Side-chain replacements in a minibinder against a Marinilabiliales protein

The binder covers a surface with two parts. One is a helix, with the loop after it, that exposes aliphatic and aromatic side chains among acidic ones. The other is a neighbouring nonpolar patch of proline, valine and leucine, edged by asparagines. Both belong to the target, a pyridoxamine 5'-phosphate oxidase N-terminal domain-containing protein from Marinilabiliales.

Target sequence: MNINDYISFAAANPVCYLATCEGDQPRVRTVLLFFADKTGFYFGTLSPKDLSKQLHHNPKVEVCFYNNPRDMAQAKQMRLTGVVEFVNDPEMIHRLHEARLYLDDISGYDLEPISEIFRVTAGDVHFWTLSDVMNEENVEHLVF

Starting binder, 67 residues: QIDYKFSRKIIAKSDNETLKRILAAVKSNADAYAKAGFERDGKEENIVAVARRQIELLEAELKRRGQ

Co-folded model of the target and the binder:
């Protein structure tokens, strides 16, 4: 498998679960993938959120994408491990904010000044299915 | 109650290309949240419902502009 298989799975299942560290305490929450391509996997957050603080202190993450199928035989996860990098690109931040403007309406605030983008550009990624139970040694990993 | 004032401001000031880009993105986001089960909580103001209301505002304005 190549990186395009993983990019396609992320794009098809963009609501995912992002794990971070707060000291020695694991933390996890849902996030929405902004997009993925050969330059990385892109996400958004807000600067006052605990997620932002945790990532700035320790950028190590794992992300789990899940296809949530009706038929459990089709259940598939994608696990992405890496180190995040914040993106300082005002145009990209502006575009992220526009794409999720309903969040401003929900919160009652203009969120653009506190919007942040981060990405995973390198790391380890693999799929996991029920056929991998008791077969972890044969799971293919892509280091990218 | 959400009054959609931020949506209405951006819609009013944006050109057609920008509105079409925003509309495509919000549709994709709404579909992603719905697939993940966020629509099933039974509340009227879940994230899917709010995104769909924004889609309605965007589509109405594009239609008004002949787009």
């Amino acid at each position: 498998m190549n990186i395009n298989d993983y990019i396609s799975f992320a794009a098809a299942n963009p609501v995912c679960y992002l794990a971070t560290c707060e000291g020695d305490q694991p933390r996890v929450r849902t996030v929405l993938l902004f997009f993925a391509d050969k330059t990385g996997f892109y996400f958004g957050t807000l600067s006052p959120k605990d997620l932002s603080k945790q990532l700035h202190h320790n950028p190590k993450v794992e992300v789990c994408f899940y296809n949530n199928p009706r038929d459990m035989a089709q259940a598939k996860q994608m696990r992405l491990t890496g180190v995040v990098e914040f993106v300082n690109d005002p145009e990209m931040i502006h575009r992220l904010h526009e794409a999720r403007l309903y969040l401003d309406d929900i919160s009652g605030y203009d969120l653009e000044p506190i919007s942040e983008i981060f990405r995973v550009t390198a790391g380890d990624v693999h799929f996991w299915t029920l056929s991998d139970v008791m077969n972890e040694e044969n799971v293919e990993h892509l280091v990218f | 109650q959400i009054d959609y004032k931020f949506s209405r401001k951006i819609i009013a000031k944006s050109d057609n290309e920008t509105l079409k880009r925003i509309l495509a993105a919000v549709k994709s986001n709404a579909d992603a949240y719905a697939k993940a089960g966020f629509e099933r909580d039974g509340k009227e103001e879940n994230i899917v419902a709010v995104a769909r209301r924004q889609i309605e505002l965007l589509e109405a304005e594009l239609k008004r502009r002949g787009q």

The binder's N-terminus and first helix lie around target Asp105, its second helix runs from target Glu98 across to Pro14 and Val15, and its third faces target Tyr102 and Ile106. All structures and outcomes here are computed predictions, untested by experiment. Each design is made from the best so far, the parent sequence, and is compared with it.

Design 1. Consider Arg21Tyr with Gln54Tyr, which tends to leave predicted binding alone. In helix 2, Arg21 forms a salt bridge with target Glu98 but sits near the like charge of Arg95. Tyrosine gives up both interactions, still rests on Arg95 and hydrogen bonds to its backbone. In helix 3, Tyr54 keeps target Tyr102 and adds Leu101 and a bond to the Glu98 backbone, while binder Lys35 loses its bond to target Ala12. Gains and losses may cancel, and the parent sequence stays.

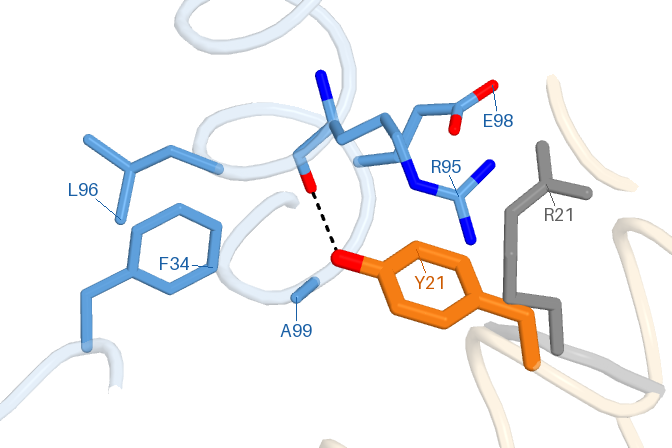
Arg21Tyr beside target Arg95, Glu98 and Ala99, with the old side chain gray, the new one orange and target residues blue. In every panel, a dashed line is a polar contact in that particular model; only those that persist from model to model count as bonds in the text.

Design 2. For Phe6Ile with Val50Lys, the predicted verdict is a large loss. Phe6, in helix 1, spreads over target Asp104, Asp105 and the loop from Gly108 to Asp110, and Val50, in helix 3, meets target Ile106. The variant cannot be placed reliably, so its contacts are unknown. Removing a broad ring or putting a charge against isoleucine could each be responsible, and neither replacement is kept.

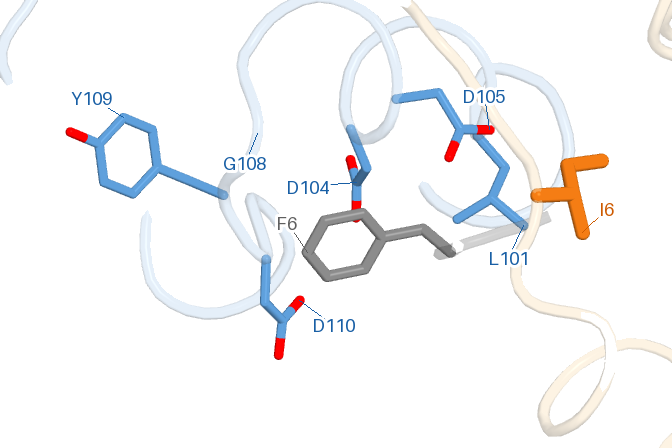
Phe6Ile, laid onto the parent's pose, near target Leu101, Asp104, Asp105 and Gly108 to Asp110.

Design 3. After Ile2Leu and Arg21Glu, the binder is expected to roughly match the parent sequence in affinity. Leucine in the N-terminal loop lies against target Asp105 and Ile106 just as isoleucine does. Glu21 makes no lasting contact, which suggests that arginine's pairing with target Glu98, so close to Arg95, is worth little on balance. The parent sequence is unchanged.

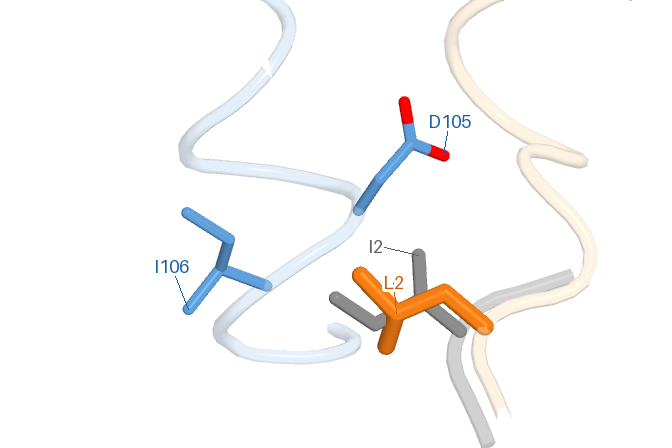
Ile2Leu beside target Asp105 and Ile106.

Design 4. The modelled interface for Tyr4Ile with Phe38His is likely on a par with that of the parent sequence. Both are loop positions. Ile4 still leans on target Asp105, whereas His38 lets go of target Val15. Binder Ile2 also leaves Asp105, but Tyr33 and Val50 pick up target Tyr102, and Ile47 reaches target Ile106. Neither original ring seems essential, and neither replacement is adopted.

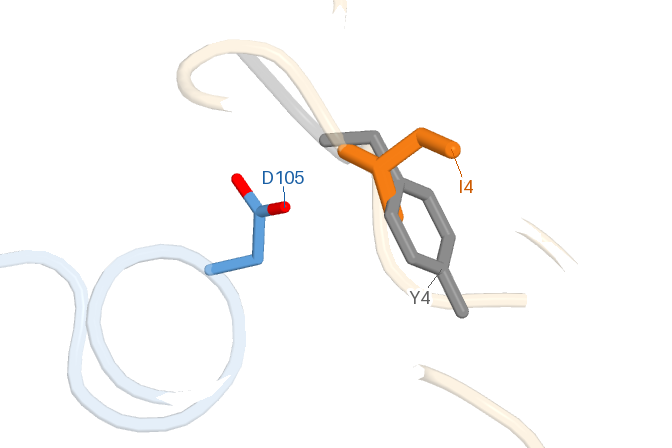
Tyr4Ile beside target Asp105.

Design 5. With Ser7Asn and Lys35Ile, the predicted grip on the target loosens sharply. Ser7, in helix 1, hydrogen bonds to target Asp105 through both backbone and hydroxyl. Lys35, in helix 2, bonds to target Ala12 and Asn13 through its side chain and to Asn68 through its backbone. No dependable pose emerges for the variant. Isoleucine cannot make those side-chain bonds and asparagine may fit less neatly than serine, but the effects cannot be separated. Both are dropped.

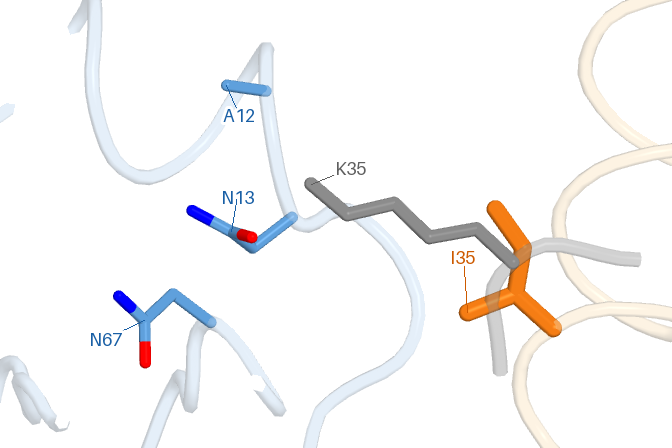
Lys35Ile near target Ala12, Asn13 and Asn67.

Design 6. The computed verdict on Lys35Leu with Val50Leu is a loss. Leu35 only grazes target Asn68, and lysine's hydrogen bonds are gone. Leu50 keeps target Ile106 and adds Tyr102. The missing polar contacts are the more obvious explanation, although extra bulk at position 50 may carry its own cost. The parent sequence stands.

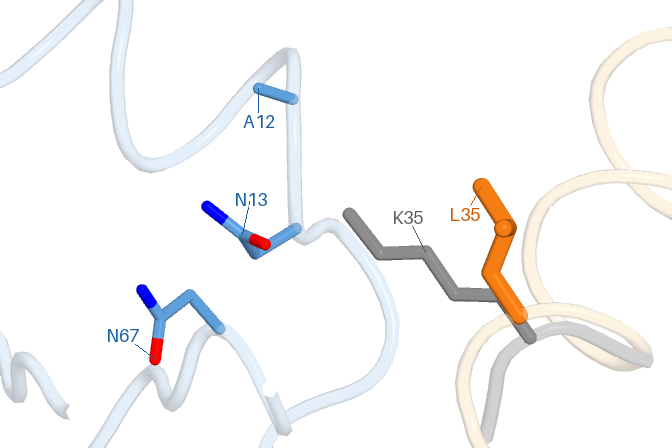
Lys35Leu near target Ala12, Asn13 and Asn67.

Design 7. After Arg21Pro and Ser28Tyr, the binder shows a predicted gain in affinity. Both sit in helix 2. Ser28 has no stable partner, but tyrosine is long enough to lay its ring on target Pro14 and hydrogen bond to the backbone of Ala11. Pro21 gives up arginine's contacts with target Arg95 and Glu98. Aromatic rings pair well with proline, so Tyr28 is a plausible source of the gain, though it is not tested alone. Both replacements enter the parent sequence.

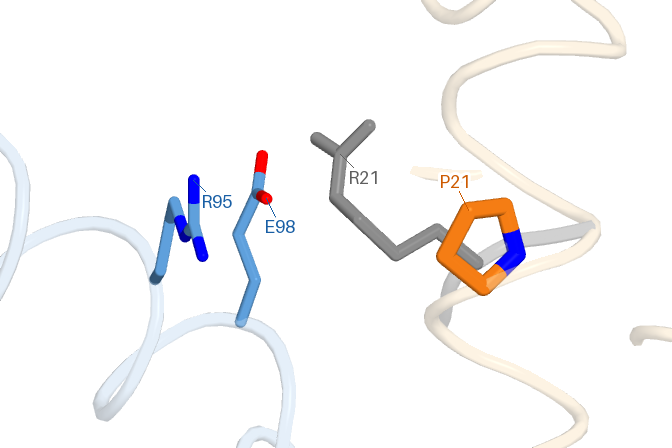
Arg21Pro beside target Arg95 and Glu98.

Design 8. The modelled interface for Phe6Val with Ser7Asn is likely far worse than that of the new parent sequence. Val6 still touches target Leu101, Asp104 and Asp105 but falls short of Gly108, Tyr109 and Asp110. Asn7 retains the bonds to Asp105 and adds contact with Leu101. At target Tyr102, binder Asn29 loses a hydrogen bond and Gln54 gains one to the backbone. The uncovered loop looks the likeliest cause, without clearing Asn7, and the pair is discarded.

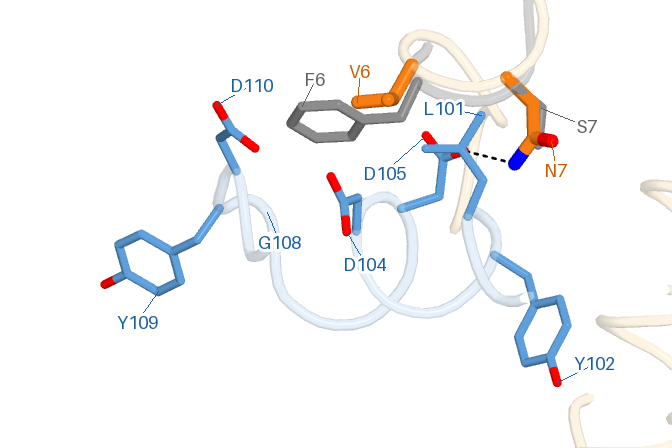
Phe6Val and Ser7Asn with target Leu101, Asp104, Asp105 and Gly108 to Asp110.

Design 9. With Ala32Ile and Ile47Trp, the computed grip loosens greatly. Binder Ile32 sits on target Pro14 as alanine does, but its helix 2 neighbours suffer: Tyr28 comes off Pro14, and Asn29 shifts its packing from target Leu32 to Tyr102. In helix 3, Trp47 trades target Tyr102 for Ile106. Either larger side chain could be prying apart a close fit, and neither is carried forward.

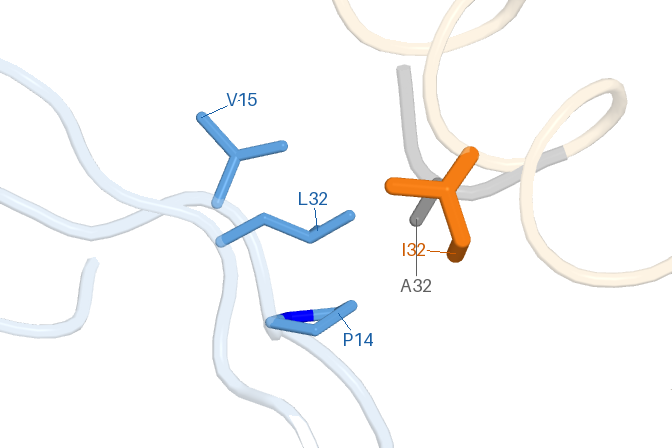
Ala32Ile facing target Pro14, Val15 and Leu32.

Design 10. Consider Ala32Leu alone, which tends to worsen predicted binding. The new leucine keeps target Pro14, yet binder Tyr28 again leaves that proline and Asn29 leaves target Leu32. Binder Tyr33 moves from target Val15 to Tyr102, where even a new hydrogen bond does not compensate. This single replacement suggests that alanine's small size lets helix 2 lie close to the target. The parent sequence keeps it.

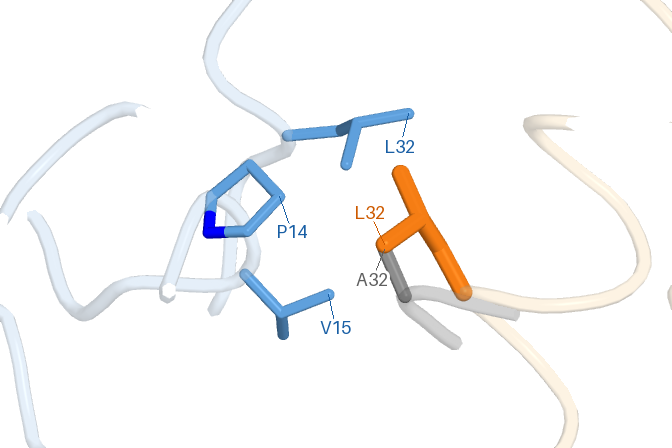
Ala32Leu facing target Pro14, Val15 and Leu32.

Design 11. For Phe6Ile with Tyr33Ile, the predicted verdict is a heavy loss. In the parent sequence, Phe6 reaches from target Leu101 to the loop around Tyr109, and Tyr33 of helix 2 covers the target's strand residues Val15 and Leu32. The variant's placement is too uncertain to read contacts from. Shorter, branched side chains presumably cover less of both parts of the surface, and the rings are retained.

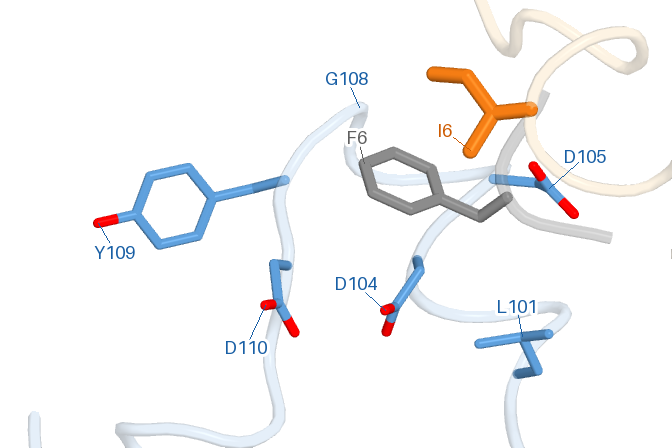
Phe6Ile, superposed on the parent's pose, among target Leu101, Asp104, Asp105 and Gly108 to Asp110.

Design 12. After Phe6His and Tyr28Arg, the binder is expected to lose affinity. His6 holds target Asp104, Asp105 and Tyr109 but misses Leu101, Gly108 and Asp110, so a smaller, polar ring seems only a partial substitute. Arg28 finds no steady partner, forfeiting tyrosine's hold on target Ala11 and Pro14. Either change may contribute, and the parent sequence stays.

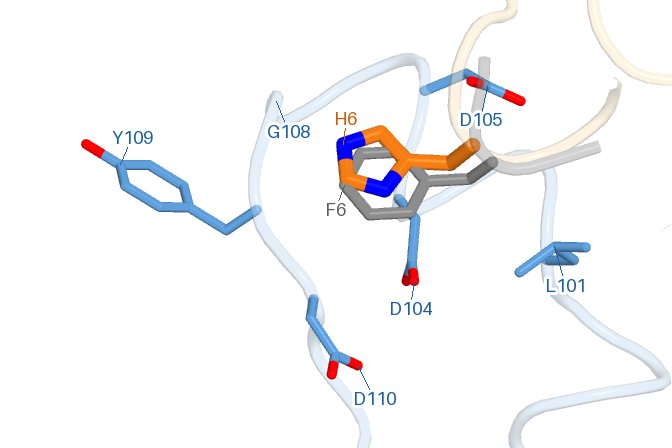
Phe6His among target Leu101, Asp104, Asp105 and Gly108 to Asp110.

Design 13. The modelled interface for Tyr28Met with Val50Phe is likely worse than that of the parent sequence. Met28, with neither ring nor hydroxyl, loses target Ala11 and Pro14. Phe50 touches target Ile106 like valine, gaining no partner for its bulk. Binder Ala25 also leaves target Ala99, and Asn29 loses its bond to target Tyr102, although Gln54 gains one to that residue's backbone. The cost could come from either site, and both replacements are set aside.

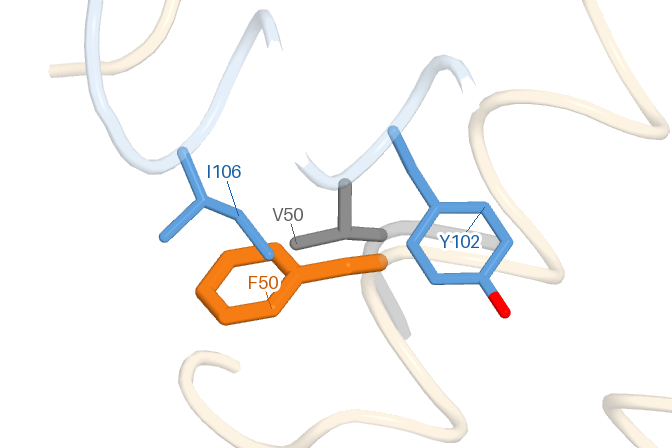
Val50Phe beside target Tyr102 and Ile106.

Design 14. With Gln54Val, the predicted grip tightens. Glutamine at this helix 3 position rests on target Tyr102, while valine engages both Tyr102 and Leu101. Binder Ser7 also settles against Leu101, though Phe6 slips off target Asp110. A compact nonpolar side chain seems to suit this hydrophobic face. Tyr54 reaches the same pair in design 1 with no net gain, albeit alongside another replacement, so shape probably matters too. Val54 joins the parent sequence.

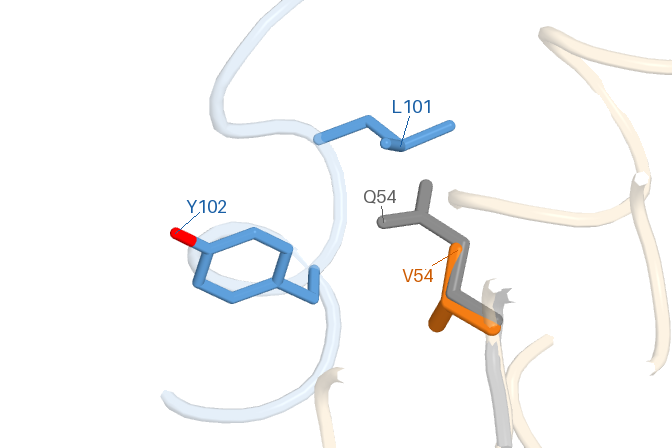
Gln54Val against target Leu101 and Tyr102.

Design 15. Consider Glu44Pro with Asn46Leu, which tends to improve predicted binding. Neither original residue holds the target, nor does Pro44, and Leu46 merely brushes target Ile106. Binder Phe6 regains target Asp110, while Phe38 draws back from target Val15 and Thr30. These contacts do not explain the gain. Proline may stiffen the loop before helix 3, and leucine favors a helix more than asparagine does, but this is conjecture. Both are carried forward.

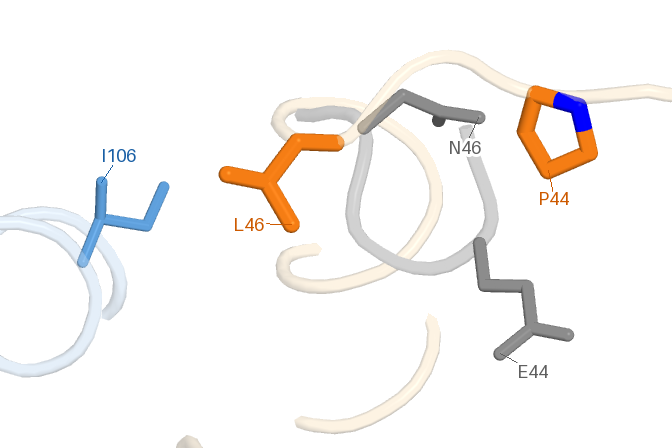
Glu44Pro and Asn46Leu with target Ile106.

Design 16. The computed verdict on Tyr33Ile with Ile47Leu is a loss. Leu47 preserves the contact with target Tyr102, but Ile33 scarcely reaches target Val15 and Leu32. Along helix 2, Asn29 loses its bond to the backbone of target Ala99, and Lys35 its bond to target Asn68. Tyrosine's reach may help seat the whole helix, though a cost from Leu47 cannot be excluded. Neither is kept.

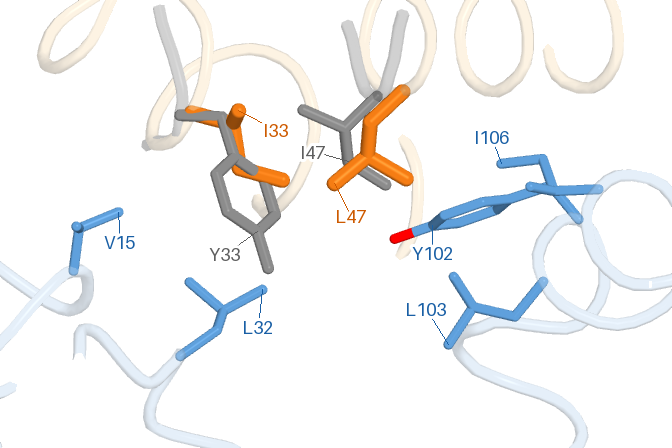
Tyr33Ile and Ile47Leu with target Val15, Leu32, Tyr102 and Ile106.

Design 17. After Ile2His, predicted affinity is about level with that of the parent sequence. Isoleucine lies against target Asp105 and Ile106, whereas histidine only skims them. Packing by this terminal loop residue therefore seems to add little. The parent sequence keeps Ile2.

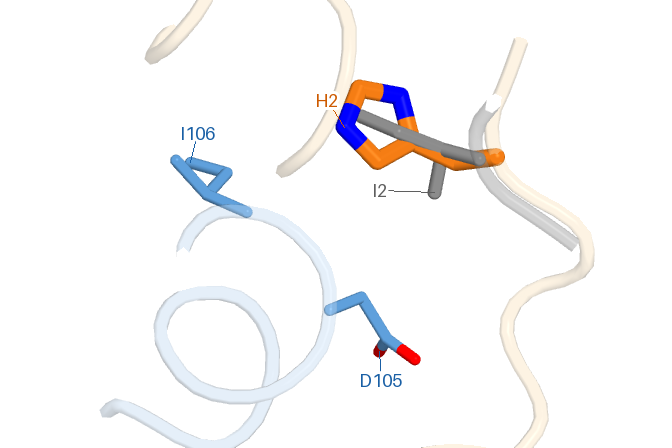
Ile2His beside target Asp105 and Ile106.

Design 18. The modelled interface for Phe38Leu is likely about equal to that of the parent sequence. By now Phe38 has only a glancing contact with target Val15, and leucine has no persistent one. Binder Tyr33 gains packing and a hydrogen bond at target Tyr102, and Ile47 meets target Ile106, without a net benefit. This loop position appears peripheral, and the replacement is not adopted.

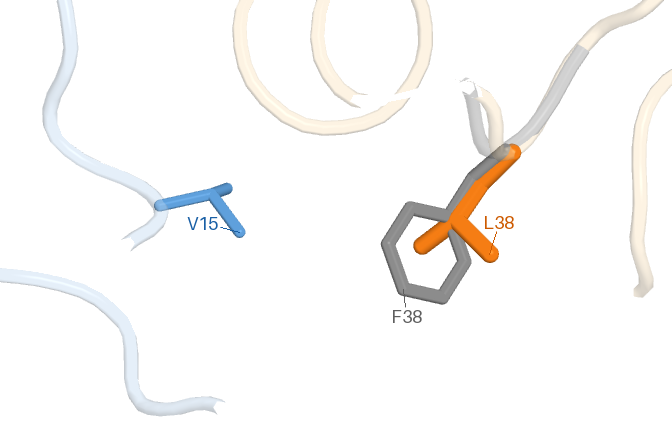
Phe38Leu near target Val15.

The best of the series is design 15, which carries Arg21Pro, Ser28Tyr, Glu44Pro, Asn46Leu and Gln54Val. It is predicted to be far better than the starting binder, and its interface is modelled with confidence.

Final sequence: QIDYKFSRKIIAKSDNETLKPILAAVKYNADAYAKAGFERDGKPELIVAVARRVIELLEAELKRRGQ

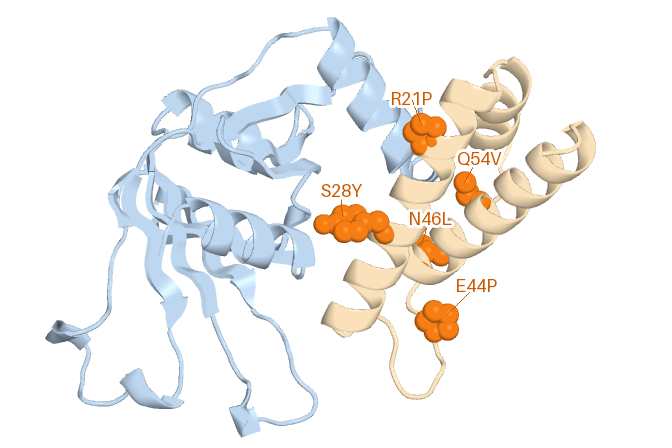
The whole final complex, with the target pale blue, the binder pale orange and the side chains that differ from the start as orange spheres.

The predictions favor a binder that holds both parts of the surface. Around target Asp105, that means backbone hydrogen bonds from binder residues 5 to 7, serine's small hydroxyl at 7, and phenylalanine at 6 to reach the Gly108 to Asp110 loop. Every design that replaces Phe6 or Ser7 fares worse, though always with a second replacement present. On target Leu101, Tyr102 and Ile106, they favor modest aliphatic side chains at binder positions 47, 50 and 54, with the clearest evidence for Val54, while binder Asn29 supplies hydrogen bonds to target Ala99 and Tyr102.

At the target's Pro14 and Val15 patch, the favored arrangement is tyrosine at binder positions 28 and 33, a small alanine at 32, and lysine at 35 to bond to the polar rim. Binder positions 2, 4, 21 and 38 appear tolerant, and Pro44 with Leu46 helps as a pair despite little direct contact. The changes to avoid, on these predictions, are bulk at 32 and, less certainly because they come in pairs, bulk at 47, bulk or charge at 50, an aliphatic residue at 35, and loss of the rings at 6, 28 and 33.